# Nanobody mutations against Jg21679

The target is the Jg21679 protein from Endopterygota, possibly a single domain of it.

Target sequence: MWAAEFSCVFILFGVTAGGGGWEPLGQPYFDNSTKREATAAVGQPAYLHCRVRNLADRAVSTVSWIRKRDLHILTVGVHTYSSDARFAALHADGSDEWTLRVAPAQPRDSGVYECQVSTEPKISLSFRLTVVG

Starting nanobody, numbered sequentially along the chain: QVQLVESGGGLVQAGGSLRLSCAASGFTVRDHNMAWYRQAPGKEREWVAAIFGKDGSTRYADSVKGRFTISRDNAKNTVYLQMNSLKPEDTAVYYCNVPTLGRSGGVRVYWGQGTQVTVSA

Computed backbone of the complex, before any changes:
Amino acid sequence: MWAAEFSCVFILFGVTAGGGGWEPLGQPYFDNSTKREATAAVGQPAYLHCRVRNLADRAVSTVSWIRKRDLHILTVGVHTYSSDARFAALHADGSDEWTLRVAPAQPRDSGVYECQVSTEPKISLSFRLTVVG
Amino acid sequence: QVQLVESGGGLVQAGGSLRLSCAASGFTVRDHNMAWYRQAPGKEREWVAAIFGKDGSTRYADSVKGRFTISRDNAKNTVYLQMNSLKPEDTAVYYCNVPTLGRSGGVRVYWGQGTQVTVSA
Repeated sequence: MWAAEFSCVFILFGVTAGGGGWEPLGQPYFDNSTKREATAAVGQPAYLHCRVRNLADRAVSTVSWIRKRDLHILTVGVHTYSSDARFAALHADGSDEWTLRVAPAQPRDSGVYECQVSTEPKISLSFRLTVVG
Repeated sequence: QVQLVESGGGLVQAGGSLRLSCAASGFTVRDHNMAWYRQAPGKEREWVAAIFGKDGSTRYADSVKGRFTISRDNAKNTVYLQMNSLKPEDTAVYYCNVPTLGRSGGVRVYWGQGTQVTVSA
């Protein structure tokens, strides 16, 4: 126990000092540099970029975009679940970026959107889109 | 609680047709967006078609447009995939799914166990 703990702790727990305990590279989390606001001109594409670290090794975790105004699930993973064809999920394989695109943006698209990761408990990050013009 | 049961798969010759069913319980198909996916051996699961809750509109992957039709029967709480002009490359296990929002606002995606479709040359 303690010998394996020392080897694992030095490499794993020292690197993951914020996590504590025995799990290396713990739960998914949102990148600290994530911009929570986006502005788009009417008629142009709008992008919300959600960066999620430690997700690639979680088979059961899924990133979803939700429009908070009406609580509609817009995307799950790379798949669109909105009847509004303007919404798309953008994600390059192997990247940590999960982008919601709405094109063309309209003033009614302004509002709060949520990027959610299906961990237990779930984690989420709110984004504000402002469409001007 | 939420359950999805696919049926209707089988062996069919190229050019043939099959109709898949996804019987749903624990929620109302009319109020939810639902989709069909497929997975061939050694490949990633691929989106095929979707039907959207409130307006009943549909979308299709380019590889199946004009050949497959997604529909639903709200009275039977069932979603269908009519597959026509089948090709050997349509061979896969077919799954339906439904994303839902729980009480805490968390997204849950439910999958059926799948039904095998095999298209022989």

All structures and mutation effects here are computed predictions, not measurements.

1. Q: Binder R59 hydrogen-bonds to the target's S83 backbone and rests against A85, while binder N97 hydrogen-bonds to target Y81. How would R59->G with N97->G change engagement? A: Predicted engagement weakens greatly, and no reliable pose emerges. Glycine removes both side chains, probably costing their hydrogen bonds, though either loss could dominate.

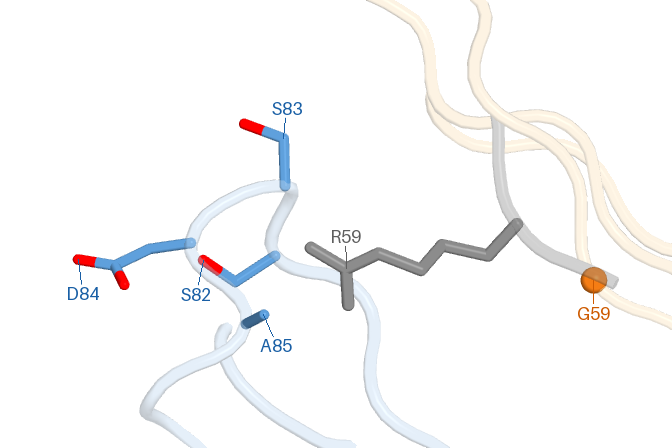
R59->G near target S82, S83, D84 and A85, with the old side chain gray, the new residue orange and target residues blue. Throughout, dashed lines are the polar contacts of just the one model drawn; the text follows the consensus of the predictions, so the two can differ.

2. Q: Binder S57 and V109 graze target S83 and V76, respectively. With S57->H and V109->T, how would the candidate fare against the incumbent, the best design so far? A: Likely far worse, with no dependable pose. Such light contacts do not explain so large a loss.

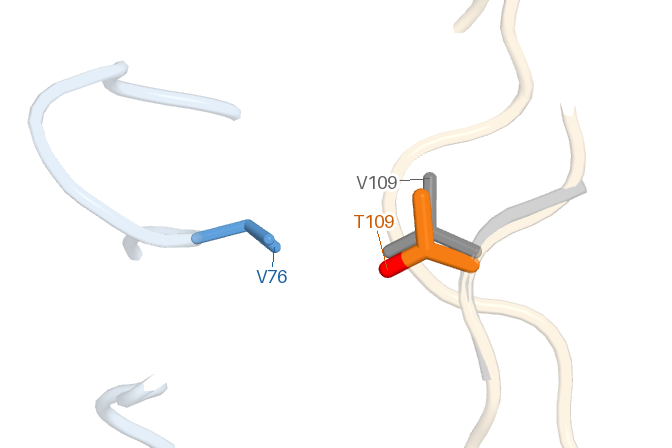
V109->T near target V76, overlaid on the incumbent's pose.

3. Q: The backbone of binder G105 hydrogen-bonds to target Q116. Does the nanobody bind better with G105->S? A: No, predicted binding is worse. Serine keeps that bond and adds no contact, leaving the decline unexplained.

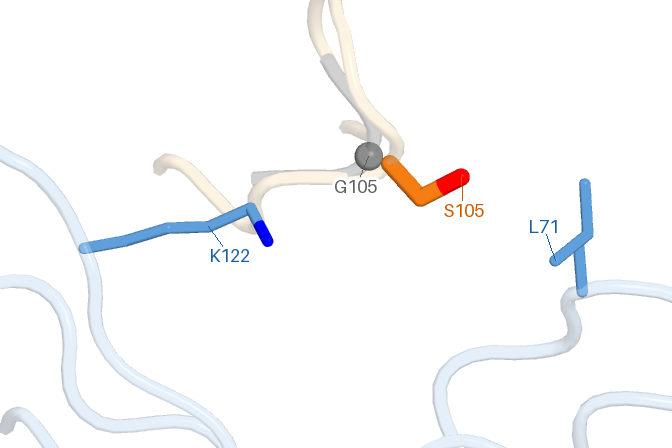
G105->S near target L71 and K122.

4. Q: Binder V107 nestles against target S64, I66 and I73, and its backbone hydrogen-bonds to target Q116. Would V107->S strengthen binding? A: No, it is predicted to weaken sharply, leaving the pose uncertain. Small, polar serine probably cannot cover the two isoleucines as valine does.

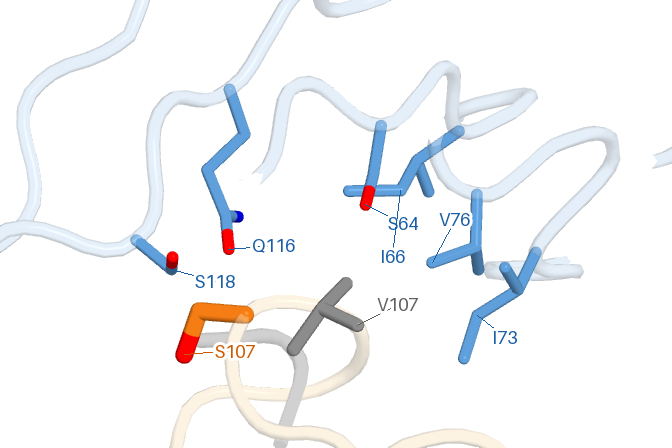
V107->S near target S64, I66, I73 and Q116, overlaid on the incumbent's pose.

5. Q: Binder F52 lies along target Y81, S82 and S83, and binder P99 also meets Y81. After F52->Q and P99->W, does the nanobody attach better? A: No, it is expected to attach far less well, and has no trustworthy pose. Lost aromatic packing or crowding by tryptophan could each disturb the fit around target Y81.

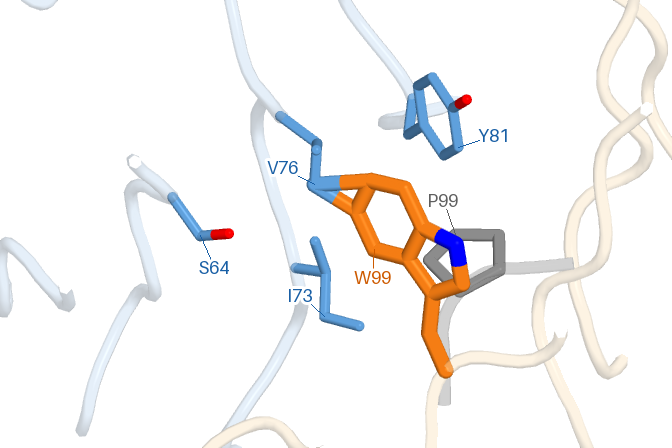
P99->W near target S64, I73, V76 and Y81.

6. Q: Binder R59 contacts target S83 and A85, and binder V107 contacts target S64, I66, I73 and Q116. How would R59->P with V107->Q change engagement? A: Modelled engagement weakens, and the pose changes. Proline meets target V76, while glutamine lies against target S82 and hydrogen-bonds to H72, S82 and the S83 backbone. These polar contacts apparently do not make up for the original arrangement.

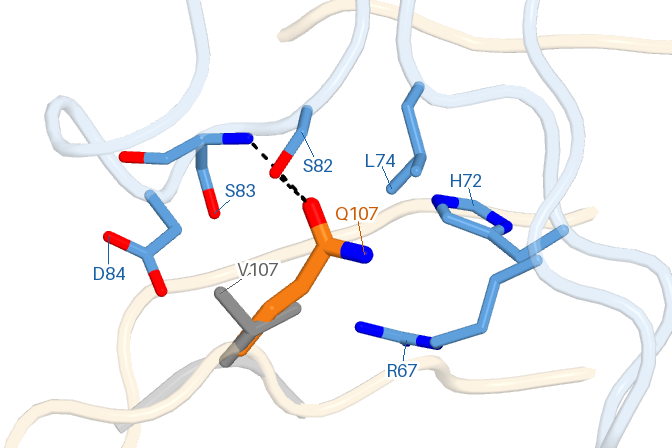
V107->Q near target H72, S82 and S83, with the incumbent overlaid on the candidate's pose.

7. Q: Binder V107 covers target S64, I66 and I73, while binder V109 skims target V76. How would V107->Y with V109->M fare against the incumbent? A: Likely far worse, without a credible pose. Tyrosine may be too bulky for valine's site, although methionine could contribute.

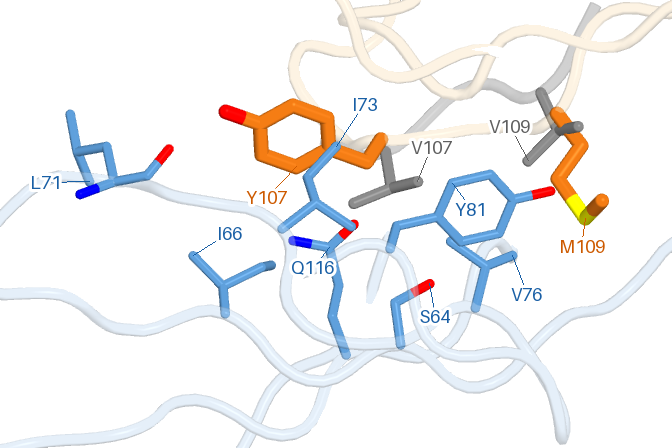
V107->Y and V109->M near target S64, I66, I73 and V76, overlaid on the incumbent's pose.

8. Q: Binder D55 brushes target S83, and binder P99 presses against target Y81. Does the nanobody bind better with D55->P and P99->I? A: No, computed binding is worse. The new proline still brushes target S83, while isoleucine reaches target I73 and V76 as well as Y81. Removing one proline and adding another may reshape the loops enough to outweigh the extra packing.

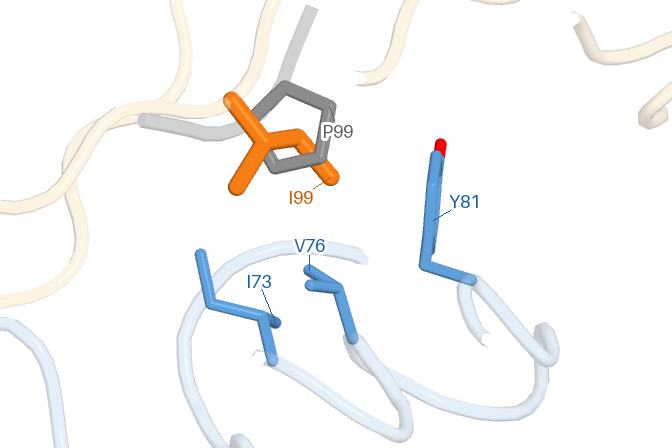
P99->I near target I73, V76 and Y81.

9. Q: Binder G106 lightly touches target Q116 and K122. Would G106->A strengthen binding? A: Yes, predicted binding gets stronger, and this candidate becomes the incumbent. Alanine settles against target K122, plausibly placing its methyl group on the lysine's hydrocarbon stem.

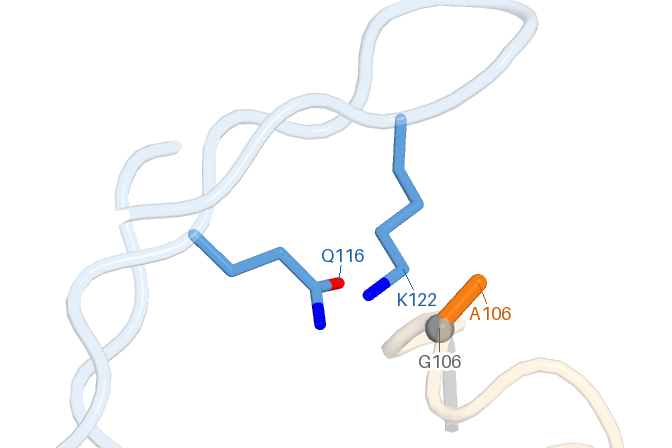
G106->A near target Q116 and K122.

10. Q: Binder R103 has no lasting target contact. After R103->S, does the nanobody attach better? A: No, modelled attachment is about as before, so the incumbent stays. Serine makes no lasting contact either, suggesting that the charge here matters little.

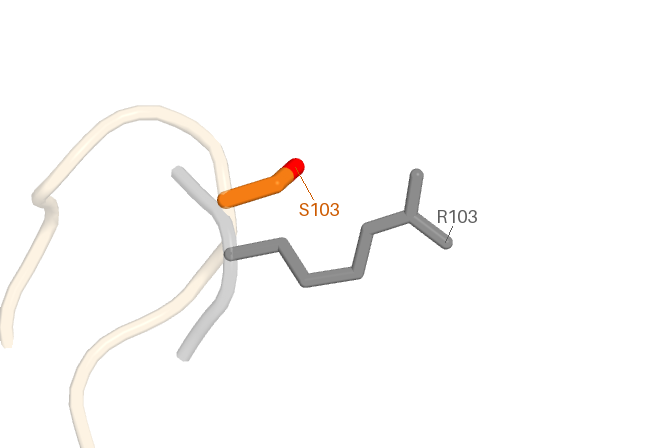
R103->S, with no target residue close enough to draw.

11. Q: Binder F52 lies along target Y81 to S83, and binder T100 grazes target I73. How would F52->Y with T100->E change engagement? A: Predicted engagement is essentially unchanged, and neither mutation is kept. Tyrosine retains the packing and hydrogen-bonds to the target's T80 backbone, while glutamate still only grazes target I73. The new bond may merely replace one to water, or glutamate may offset it.

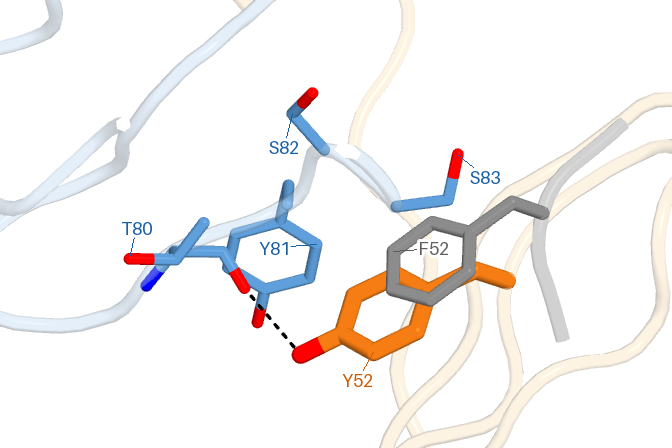
F52->Y near target T80, Y81, S82 and S83.

12. Q: Binder H32 makes no consistent target contact, and binder T100 skims target I73. How would H32->Y with T100->I fare against the incumbent? A: Likely better, and both are carried forward. Contacts at both positions stay the same and do not explain the gain. Isoleucine might suit the nonpolar neighbourhood of target I73, but neither mutation is tested alone.

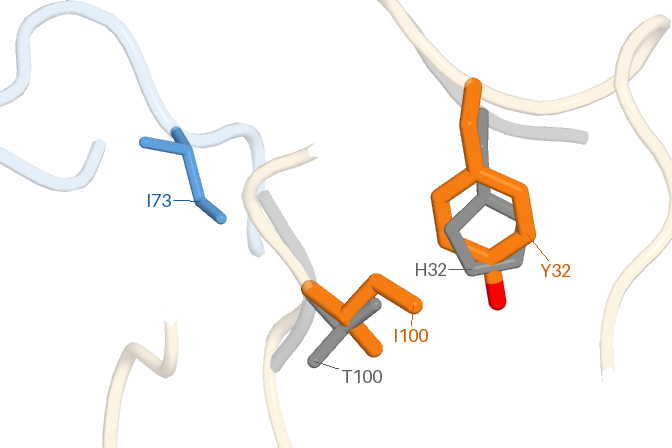
T100->I and H32->Y, shown with target I73.

13. Q: Binder F52 covers target Y81 to S83, and binder R59 now hydrogen-bonds to the target's S82 backbone. Does the nanobody bind better with F52->H and R59->S? A: No, it is predicted to bind worse. Histidine keeps target Y81 and S83 but loses S82, and serine makes no stable contact. The smaller ring, the shorter reach or both may loosen the hold on this loop.

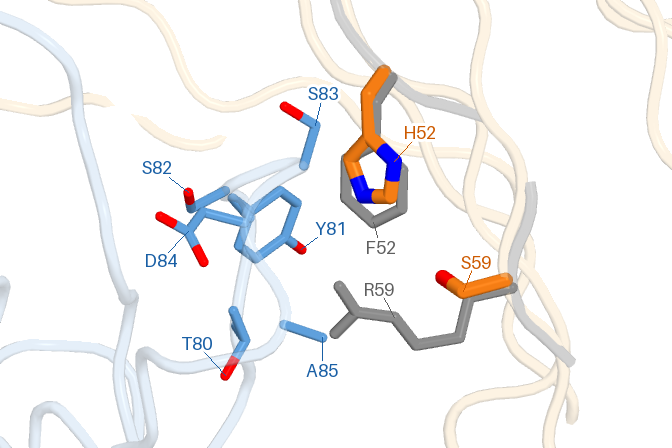
F52->H and R59->S near target residues T80 to A85.

14. Q: Binder G102 has no persistent target contact, while binder G105 makes a backbone hydrogen bond to target Q116. Would G102->S with G105->Y strengthen binding? A: Yes, computed binding gets stronger, and both join the incumbent. Serine gains no contact, but tyrosine keeps the backbone bond and leans on target L71. Binder R108 also gains a salt bridge to target E120. Tyrosine may supply nonpolar packing that serine at 105 could not, though its share of the gain is not isolated.

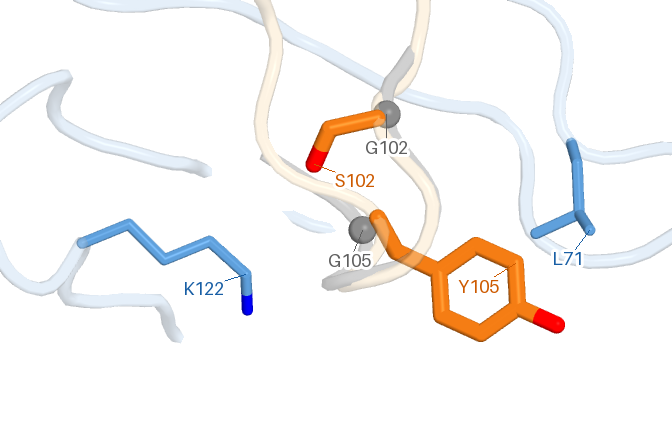
G105->Y and G102->S, shown with target L71 and K122.

15. Q: Binder I100 brushes target I73, and binder V107 contacts target S64, I66, I73 and Q116. After I100->P and V107->Y, does the nanobody attach better? A: No, predicted attachment is far poorer, with no reliable pose. This echoes candidate 7 and again suggests crowding by tyrosine, although proline could also distort the loop.

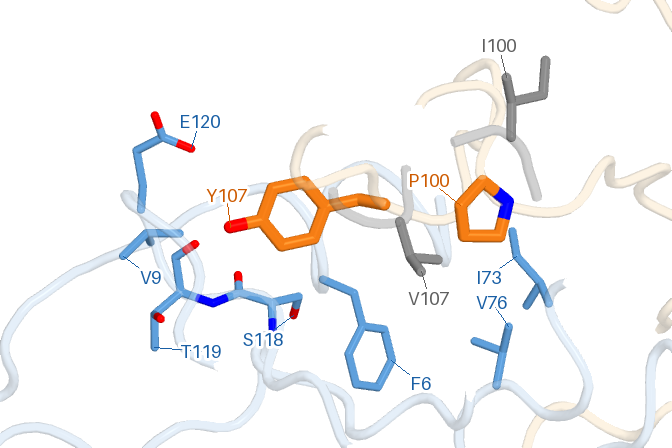
V107->Y and I100->P with target I73, V76, S118 and E120, overlaid on the incumbent's pose.

16. Q: Binder F52 rests on target Y81 to S83, and binder S104 just reaches target K122. How would F52->L with S104->D change engagement? A: Modelled engagement weakens. Leucine keeps target Y81 and S83 but loses S82, as histidine did, and aspartate only grazes target K122, without a salt bridge. A six-membered aromatic ring may span this loop best, though the mutations' effects cannot be separated.

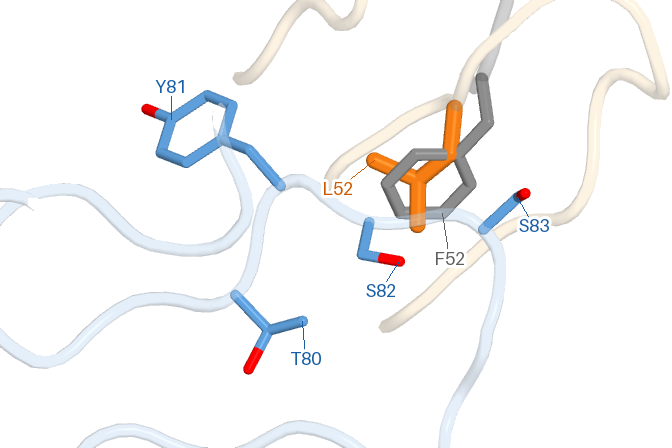
F52->L near target T80, Y81, S82 and S83.

17. Q: Binder N33 sits against target Y81 and hydrogen-bonds to its backbone. How would N33->S fare against the incumbent? A: Likely better, and the mutation is kept. Serine preserves both interactions, so the contacts give no clear reason. A smaller side chain may make the same bond with less strain.

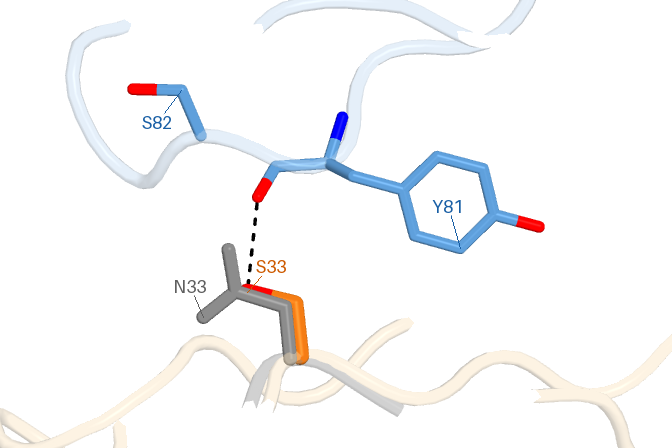
N33->S near target Y81 and S82.

The best design combines H32->Y, N33->S, T100->I, G102->S, G105->Y and G106->A. It has a confidently modelled interface and is predicted to bind far better than the starting nanobody.

Final sequence: QVQLVESGGGLVQAGGSLRLSCAASGFTVRDYSMAWYRQAPGKEREWVAAIFGKDGSTRYADSVKGRFTISRDNAKNTVYLQMNSLKPEDTAVYYCNVPILSRSYAVRVYWGQGTQVTVSA

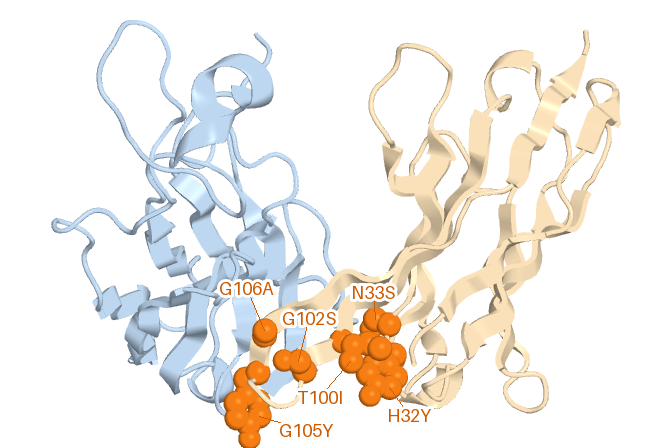
The final complex, with the target pale blue, the binder pale orange and side chains that differ from the start as orange spheres.

The predictions favor a binder that surrounds target Y81, with hydrogen bonds from binder S33, Y37 and N97 and packing from binder A35, F52 and P99. The binder's aromatic Y37 and W47 cover target H79. Binder position 52 appears to suit phenylalanine or tyrosine, while the long R59 side chain reaches the backbone of target S82 and S83, and binder D55 hydrogen-bonds to target S83.

On the target's strands, the predictions favor nonpolar packing from the binder's CDR3 loop: L101 on target L71 and I73, aromatic Y105 on target L71, and compact V107 on target I66 and I73. The backbone at binder 105 and 107 hydrogen-bonds to target Q116. Nearby, the small binder A106 meets target K122, and the positive binder R108 pairs with target E120.

The predictions argue most clearly against replacing binder V107 with a polar or bulky residue. Paired mutations also suggest, less certainly, avoiding the loss of binder R59 or N97, smaller side chains at 52 and larger ones at 99.